Mutating a minibinder against a DUF4440 domain-containing protein

The target was a DUF4440 domain-containing protein from Bacteroidota.

Target sequence: MKPTYLLTLLALAFCFSTTAQTCLTEASIKALDAQWEEKNLNPEPEFFKNILSDNFTWIHNHVSSVDNKESVVKRAERQVANDGSNTRSRIQSEVKVAITGKTAIVTGYTIVDRGPTPIKYHFMRTYVEVDGKCLLVGNHTMAIPEEE

Starting binder: SEERARFFELVGDDSERRGFDALVRFLRRPDVPSALADLLLRRVLAAVAGEPLPPVPPAVRKADVPRTYRAFALPSDGSDFAFDAFRQIWEALP

Predicted complex (target, then binder):
């Protein structure tokens, strides 16, 4: 009886000890942003439904192309129905995280290979913690011109 | 145009619709090889309609594909159908 209660109390304390982590750490946000890249390579609509804020905005390049949550989810659904994305690889580099309050800004580069030639993008993504969950609220991507 | 009306009838997503308009505008540029431009447009329409893809005609040269693709991809991110067409044409050429 007494040793059994002690083991139960230790298990409960261990469980509570391991639940203190927040999503707003450099390591957690880098992992989440790597998942963003991986799901853009191998689309899963449920991932985008769960990670994107309802007011999510993605500004592509210097053209007036703006995606919202609905367009990202619909694109993922279409890509799954058509046996995947048009992308062969997505490689991140120089990923940096800056955390202020409940906001994380992620910057870096992604080389995207869609077959004909790779395109390098500079990105800035904004994550916000809302009710213990980190949501992607903004994405700005800009293709970097190649020197000719 | 008939191509625009057909694409918009088959694709309800506003982002893809804007991407199609951007593609058509791009393909009218004088520096885009006309045989490649025609094939790109025809393949995009066939893909969205679930129809067999037109074969690559002899006038389309492989070296033109990555150059044209980069010229499209740098200012525009708008259409998965367009990106698919560029990849598929490039992979179909020897």
């Amino acid at each position: 009886m007494k040793p059994t209660y002690l083991l139960t109390l230790l298990a409960l304390a261990f469980c509570f000890s391991t639940t203190a982590q927040t999503c707003l750490t450099e390591a957690s946000i880098k992992a989440l942003d790597a998942q963003w890249e991986e799901k853009n390579l191998n689309p899963e609509p449920e991932f985008f439904k769960n990670i994107l804020s309802d007011n999510f905005t993605w500004i592509h390049n210097h053209v007036s192309s703006v995606d919202n949550k609905e367009s990202v989810v619909k694109r993922a659904e279409r890509q799954v129905a058509n046996d995947g994305s048009n992308t062969r690889s997505r490689i991140q580099s120089e990923v940096k995280v800056a955390i202020t309050g409940k906001t994380a800004i992620v910057t870096g580069y992604t080389i995207v290979d869609r077959g004909p030639t790779p395109i390098k993008y500079h990105f800035m993504r904004t994550y916000v913690e809302v009710d213990g969950k980190c949501l992607l609220v903004g994405n700005h991507t800009m293709a970097i011109p190649e020197e000719e | 145009s008939e191509e625009r009306a057909r694409f918009f009838e088959l694709v309800g997503d506003d982002s893809e619709r804007r991407g199609f308009d951007a593609l058509v505008r791009f393909l009218r540029r004088p520096d885009v090889p006309s045989a490649l431009a025609d094939l790109l447009l025809r393949r995009v329409l066939a893909a969205v309609a679930g129809e067999p893809l037109p074969p690559v005609p002899p006038a389309v040269r492989k070296a033109d594909v990555p150059r044209t693709y980069r010229a499209f991809a740098l200012p525009s991110d708008g259409s998965d159908f367009a990106f698919d067409a560029f990849r598929q044409i490039w992979e179909a050429l020897p």

Every structure and binding outcome here was predicted, and none was measured.

The F83V, F86K, R87M mutant fell far short of its parent, the starting design, in predicted binding. The binder's Phe83 had rested against target Asn86 and Arg114, its Arg87 against Arg114, and its Phe86 lightly against Pro116. The mutant could not be placed reliably on the target. Removing two aromatic rings from helix 5 may have weakened this face, though no mutation was tested alone.

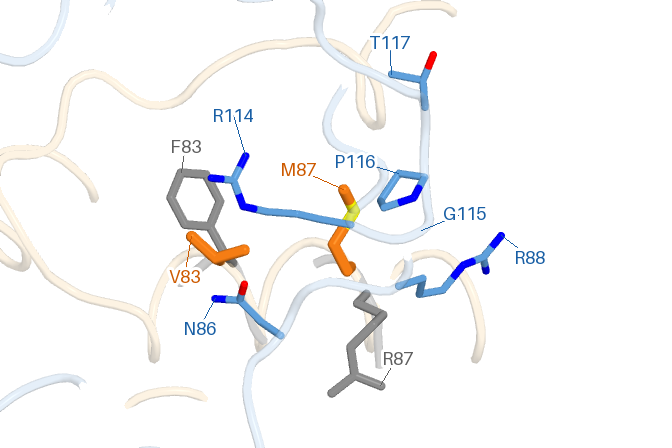
R87M and F83V, overlaid on the parent's pose near target Asn86, Arg114 and Pro116, with old side chains gray, new ones orange and target residues blue. The close-ups each come from a single predicted structure, whose polar contacts are dashed; the text counts only contacts that most of the models share.

Checked in silico, E16R, Y69H and W90R looked like a large downgrade. The binder's Glu16 had formed a salt bridge with target Arg78, its Tyr69 had hydrogen-bonded to Arg114, and both its Tyr69 and Trp90 had covered Pro116. No dependable complex emerged, plausibly because the new arginines faced an already positive surface and much of the aromatic cover was gone.

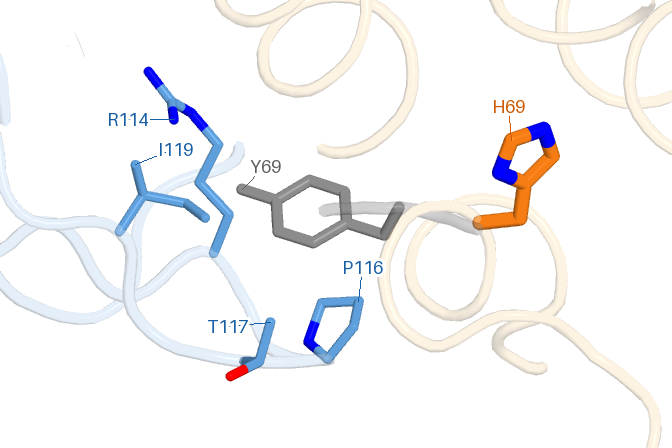
Y69H, overlaid on the parent's pose beside target Arg114, Pro116, Thr117 and Ile119.

According to the prediction, A71P and P75F made the binder far worse at holding the target. In binder helix 4, Ala71 had made no lasting contact, and Pro75 had only grazed the target loop from Asn61 to Val63. The mutant's placement was uncertain. Proline lacks the backbone hydrogen that helices use for bonding, so Pro71 may have distorted this one.

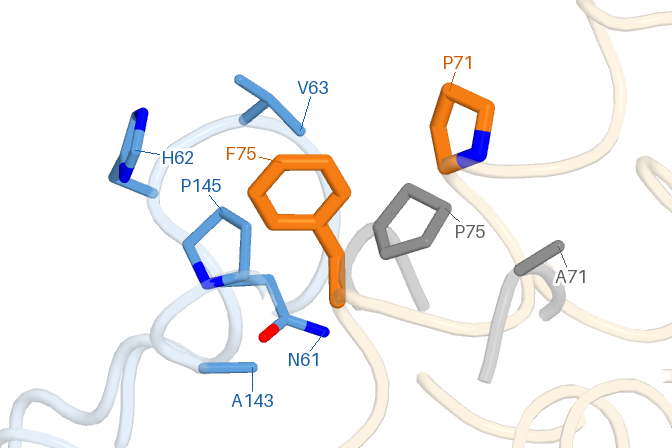
P75F and A71P, with target Asn61, His62, Val63, Ala143 and Pro145.

The V48I, P75F mutant outperformed the parent in predicted binding and became the new parent. Binder position 48, in helix 3, had no steady target contact before or after, and Phe75 only brushed target Asn61. Elsewhere, the binder's Tyr69 and Phe86 gained packing against target Gly115 and Pro116 respectively, and its Asp84 gained a hydrogen bond to Asn86. The benefit seemed indirect and could not be assigned to either mutation, but it made A71P the likelier culprit in the previous mutant.

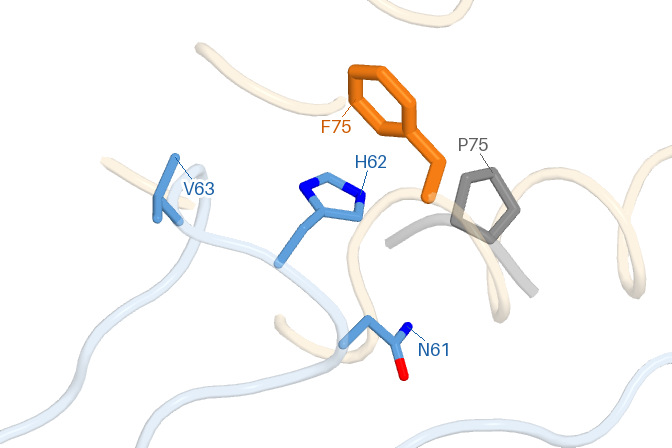
P75F beside target Asn61, His62 and Val63.

In silico, S15E and F75P amounted to a large downgrade. The binder's Ser15, in helix 2, had hydrogen-bonded to target Asp67 and Arg75. Glutamate formed salt bridges with target Arg75 and Arg78 but brought its negative charge close to Asp67, and binder Arg18 lost its bond to the backbone of target Val66. Repulsion may have outweighed the new bridges, although the restored proline, now against target Val63, could have contributed.

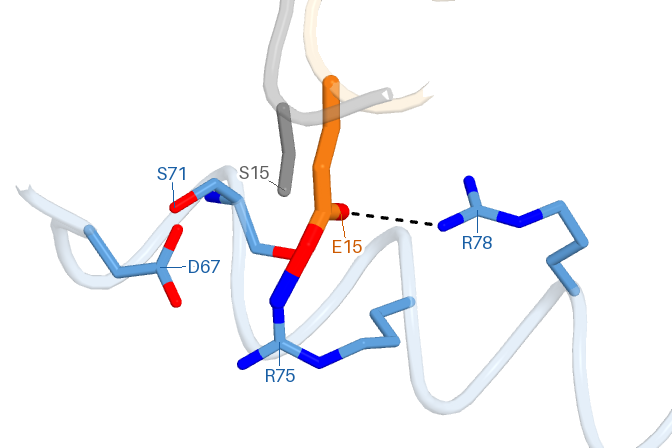
S15E among target Asp67, Ser71, Arg75 and Arg78.

E2A, F7L and F81H were predicted to make the binder worse at holding the target. Binder positions 2 and 7, in helix 1, lay outside the interface. Its Phe81, in helix 5, had leaned on target Arg78, a contact histidine did not keep, and its Tyr69 also lost the hydrogen bond to target Arg114. Phenyl rings pair well with arginine, which may explain part of the decline.

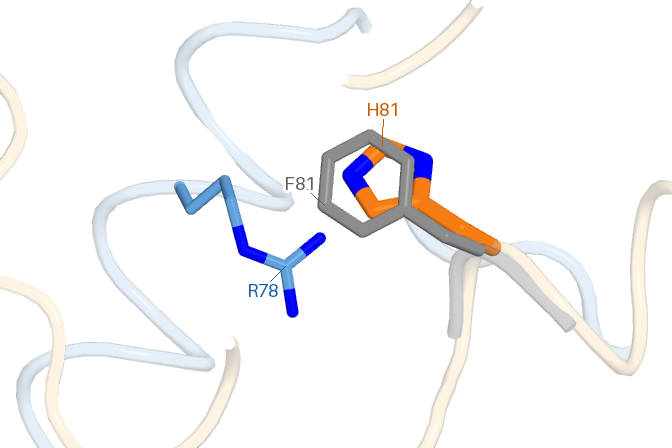
F81H beside target Arg78.

The R18E, A73I, E91P mutant greatly underperformed the parent in modelled binding and had no reliable placement. The binder's Arg18 had bonded to the target's Val66 backbone and Asp67 side chain, where glutamate would probably be repelled. Its Ala73 had fitted against target Ile119, perhaps leaving little room for isoleucine. Its Glu91 had only skimmed target Arg88, but proline there could have strained helix 5.

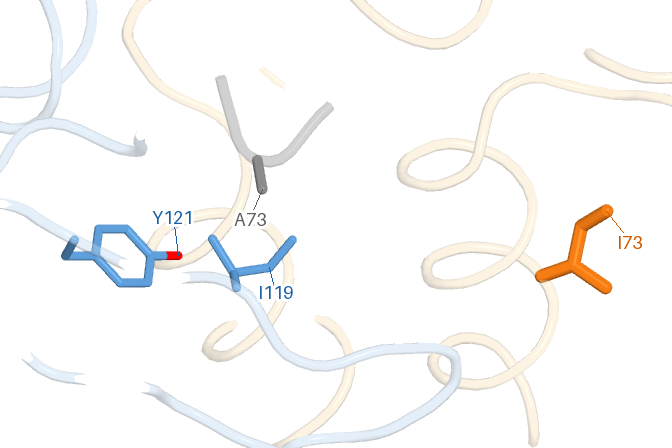
A73I, overlaid on the parent's pose near target Ile119 and Tyr121.

Checked computationally, E2A, S79G and A82V looked like an upgrade, and all three were carried forward. None of these binder positions, in helix 1, a loop and helix 5 respectively, touched the target steadily before or after. However, binder Leu74 gained packing against target Ile144, and binder Ser76 against target Val63. A flexible glycine might have let the loop settle, but its effect was not isolated.

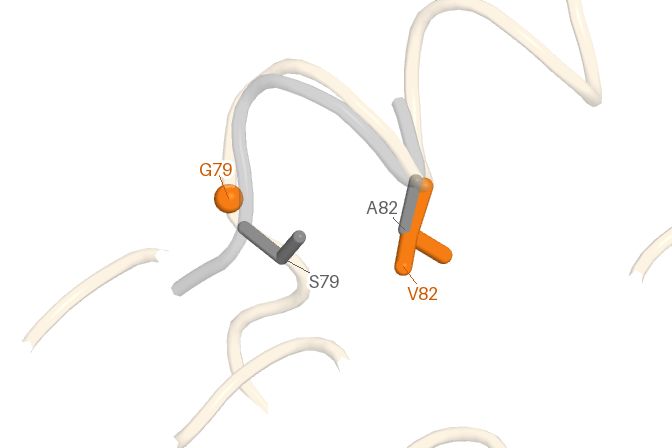
S79G and A82V, with no target residue close enough to draw.

By the prediction, L74F and S76H left the binder worse at holding the target. The binder's Leu74 had lain along target Ala143, Ile144 and Pro145, and phenylalanine kept these partners while adding His62. Its new His76 stayed against target Val63 and added a backbone hydrogen bond to Asn61. Yet binder Tyr69 lost its bond to target Arg114, suggesting that extra bulk here disturbed the fit elsewhere.

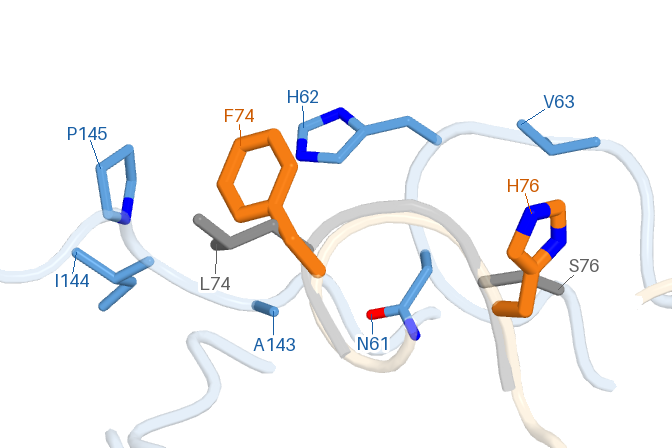
L74F and S76H, with target Asn61 to Val63 and Ala143 to Pro145.

The Y69R, F86L mutant trailed the parent by a wide margin in predicted binding. The binder's Tyr69 had spread across target Gly115, Pro116, Thr117 and Ile119 while bonding to Arg114. Arginine kept part of that packing and bonded to the target's Thr117 backbone instead, while binder Leu86 lost the contact phenylalanine had made with target Pro116. The binder shifted position, consistent with this loop preferring flat aromatic partners.

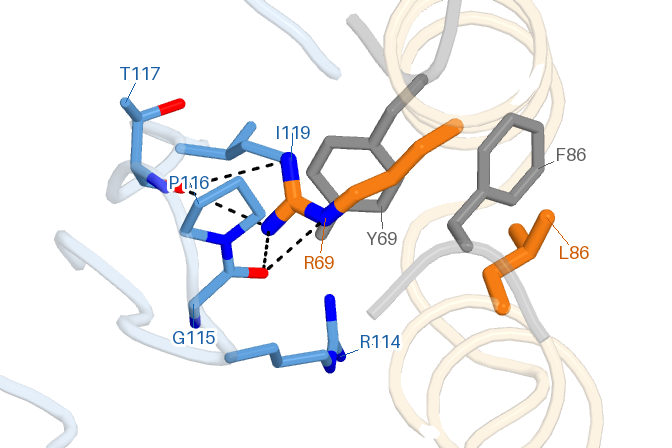
Y69R and F86L beside target Arg114 to Thr117 and Ile119.

In silico, D21E, A71P and F81H looked like a severe downgrade. None of these binder positions had steady target contacts in the current parent, so direct contacts did not explain why no trustworthy complex emerged. Both mutants containing A71P had now behaved this way, again suggesting damage to helix 4.

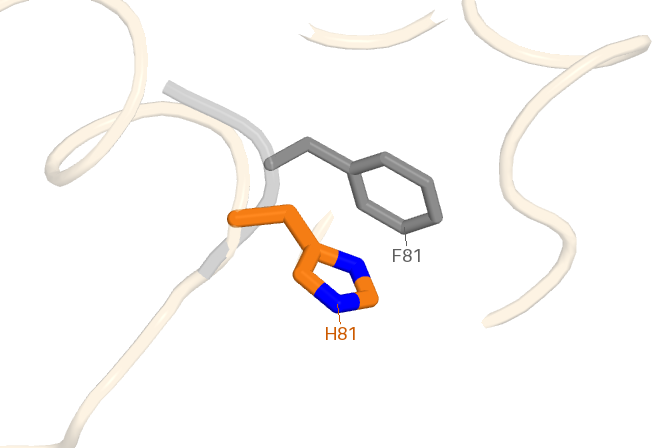
F81H, with no target residue within drawing range.

According to the prediction, F7L, F20Y and Q88E made the binder much worse at holding the target. Neither the old nor the new side chains engaged the target steadily. Even so, binder Asp13 lost its salt bridge to target Arg78, and binder Arg18 let go of target Val66 and Asp67. Altered packing inside the binder may have moved these residues, and new contacts, such as binder Asp77 with target Tyr121, apparently did not compensate.

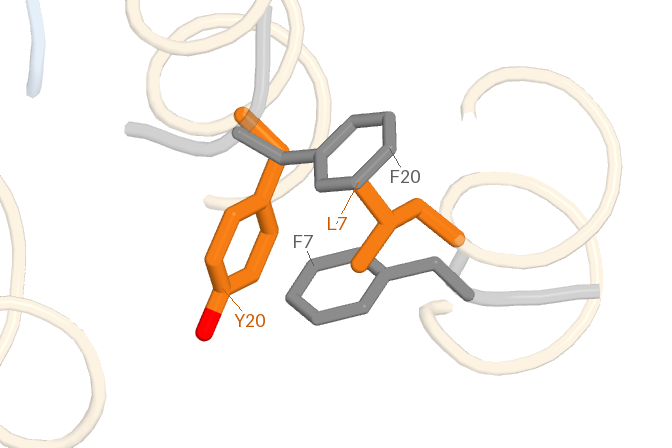
F7L and F20Y, with the parent overlaid on the mutant's pose and no target residue near enough to draw.

The R70M, R87E mutant fell far below the parent in computed binding. The binder's Arg70, in helix 4, had hydrogen-bonded to target Thr117 and lain against Ile119 and Glu146. Methionine preserved the packing but not the bond. Binder Glu87 turned a like-charge encounter with target Arg88 into a salt bridge, but any benefit was apparently outweighed, perhaps by losing that hydrogen bond and the bridge from binder Arg18 to target Asp67.

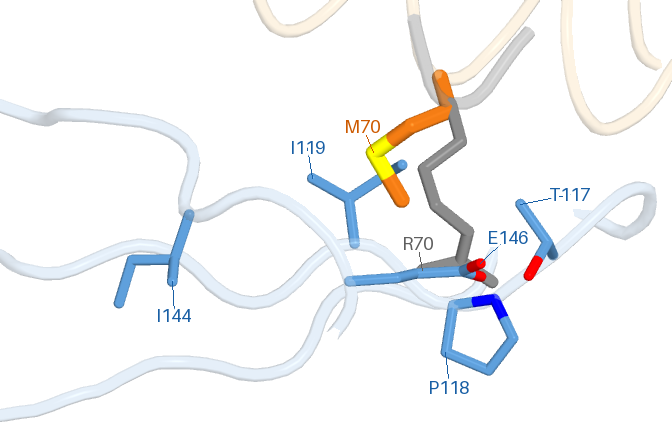
R70M near target Thr117, Ile119 and Glu146.

When modelled, S15D and D77P looked like a large downgrade. Binder Ser15 had only lightly touched target Asp67 in this parent, and aspartate put a like charge beside it, as glutamate had earlier. Binder Arg18 again lost its bond to target Val66. In the binder's loop, Pro77 kept aspartate's contact with target His60. Repulsion was the recurring suspect, though a stiffer loop could also have mattered.

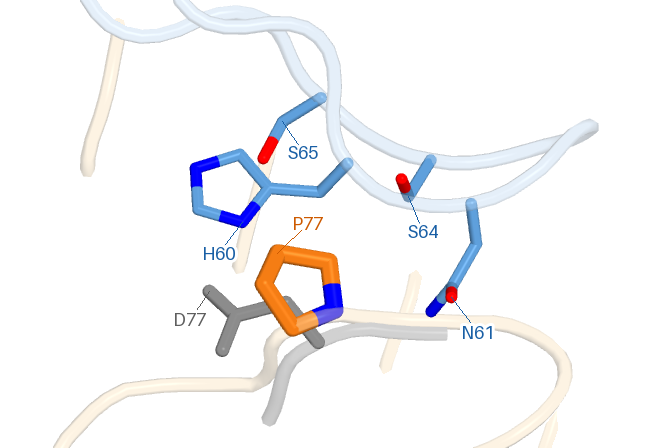
D77P beside target His60, Asn61, Ser64 and Ser65.

R70G, A73V and D84N were predicted to leave the binder far worse at holding the target, with no reliable placement. Glycine removed the binder side chain that had reached target Thr117, Ile119 and Glu146, and may have loosened helix 4. Valine added bulk where binder Ala73 had met target Ile119, while asparagine removed the charge from binder Asp84, the partner of target Asn86. Their effects could not be separated.

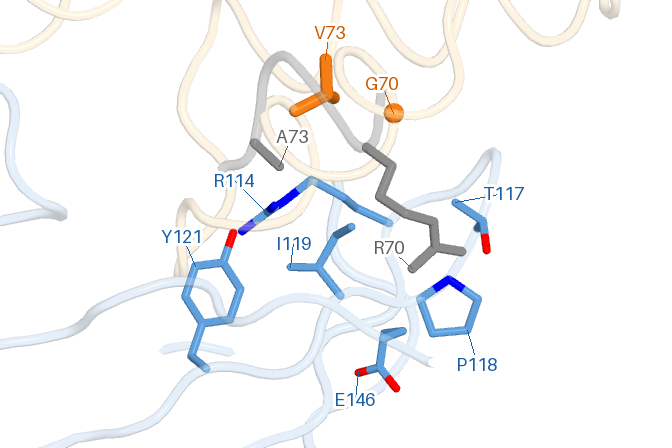
R70G and A73V, overlaid on the parent's pose near target Thr117, Ile119, Tyr121 and Glu146.

The E16Q, R70Y mutant greatly underperformed the parent in predicted binding. Binder Gln16 still touched target Arg78 but could not form glutamate's salt bridge. Binder Tyr70 kept arginine's packing and traded the hydrogen bond to target Thr117 for one to the Glu146 backbone. With packing largely intact at both sites, the lost charges were a plausible cause.

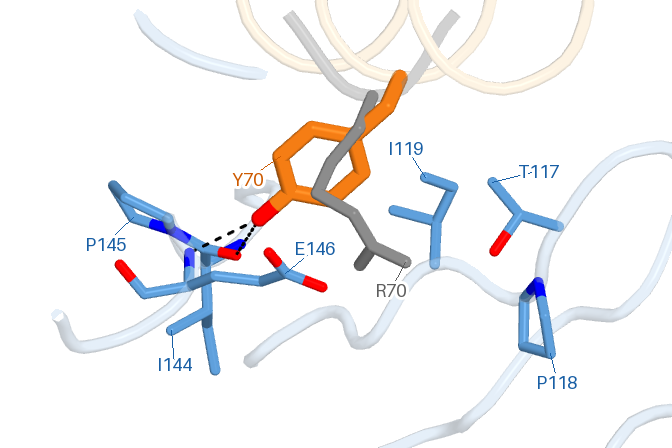
R70Y among target Thr117, Ile119, Ile144 and Glu146.

The best design overall carried E2A, V48I, P75F, S79G and A82V. Its predicted binding was far better than the starting design's, and its interface was modelled with confidence.

Final binder: SAERARFFELVGDDSERRGFDALVRFLRRPDVPSALADLLLRRVLAAIAGEPLPPVPPAVRKADVPRTYRAFALFSDGGDFVFDAFRQIWEALP

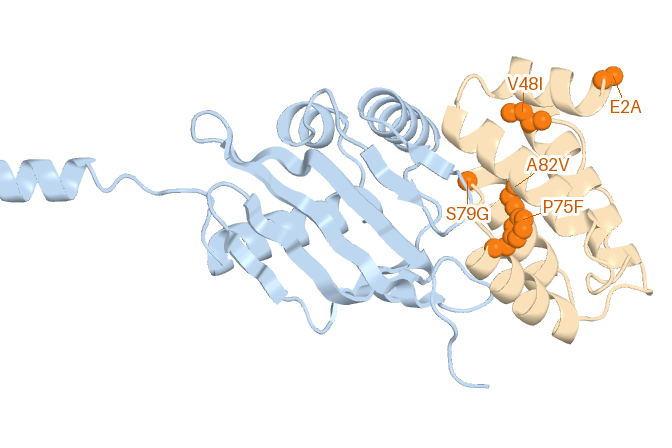
The final complex, with the target pale blue, the binder pale orange and side chains that differ from the start as orange spheres.

The predictions favored aromatic cover for the target's Arg114 to Ile119 stretch, supplied by binder Tyr69, Phe83, Phe86 and Trp90. In binder helix 4, they favored arginine at 70 for both packing and hydrogen bonding, a small alanine at 73 against target Ile119, and leucine at 74 along target Ala143 to Pro145. Polar partners completed the interface: binder Asp13, Glu16 and Asp80 around target Arg78, binder Arg18 at target Val66 and Asp67, and binder Asp84 and Glu91 at target Asn86 and Arg88 respectively.

Because mutations came in groups, these individual preferences remained inferences. The predicted gains came from changes at or beyond the edge of the interface that left its main side chains intact. The predictions disfavored binders with an acid at 15, proline at 71, extra bulk at 73, 74 or 76, or replacements for Glu16, Arg18, Tyr69, Arg70 and the aromatic residues of helix 5.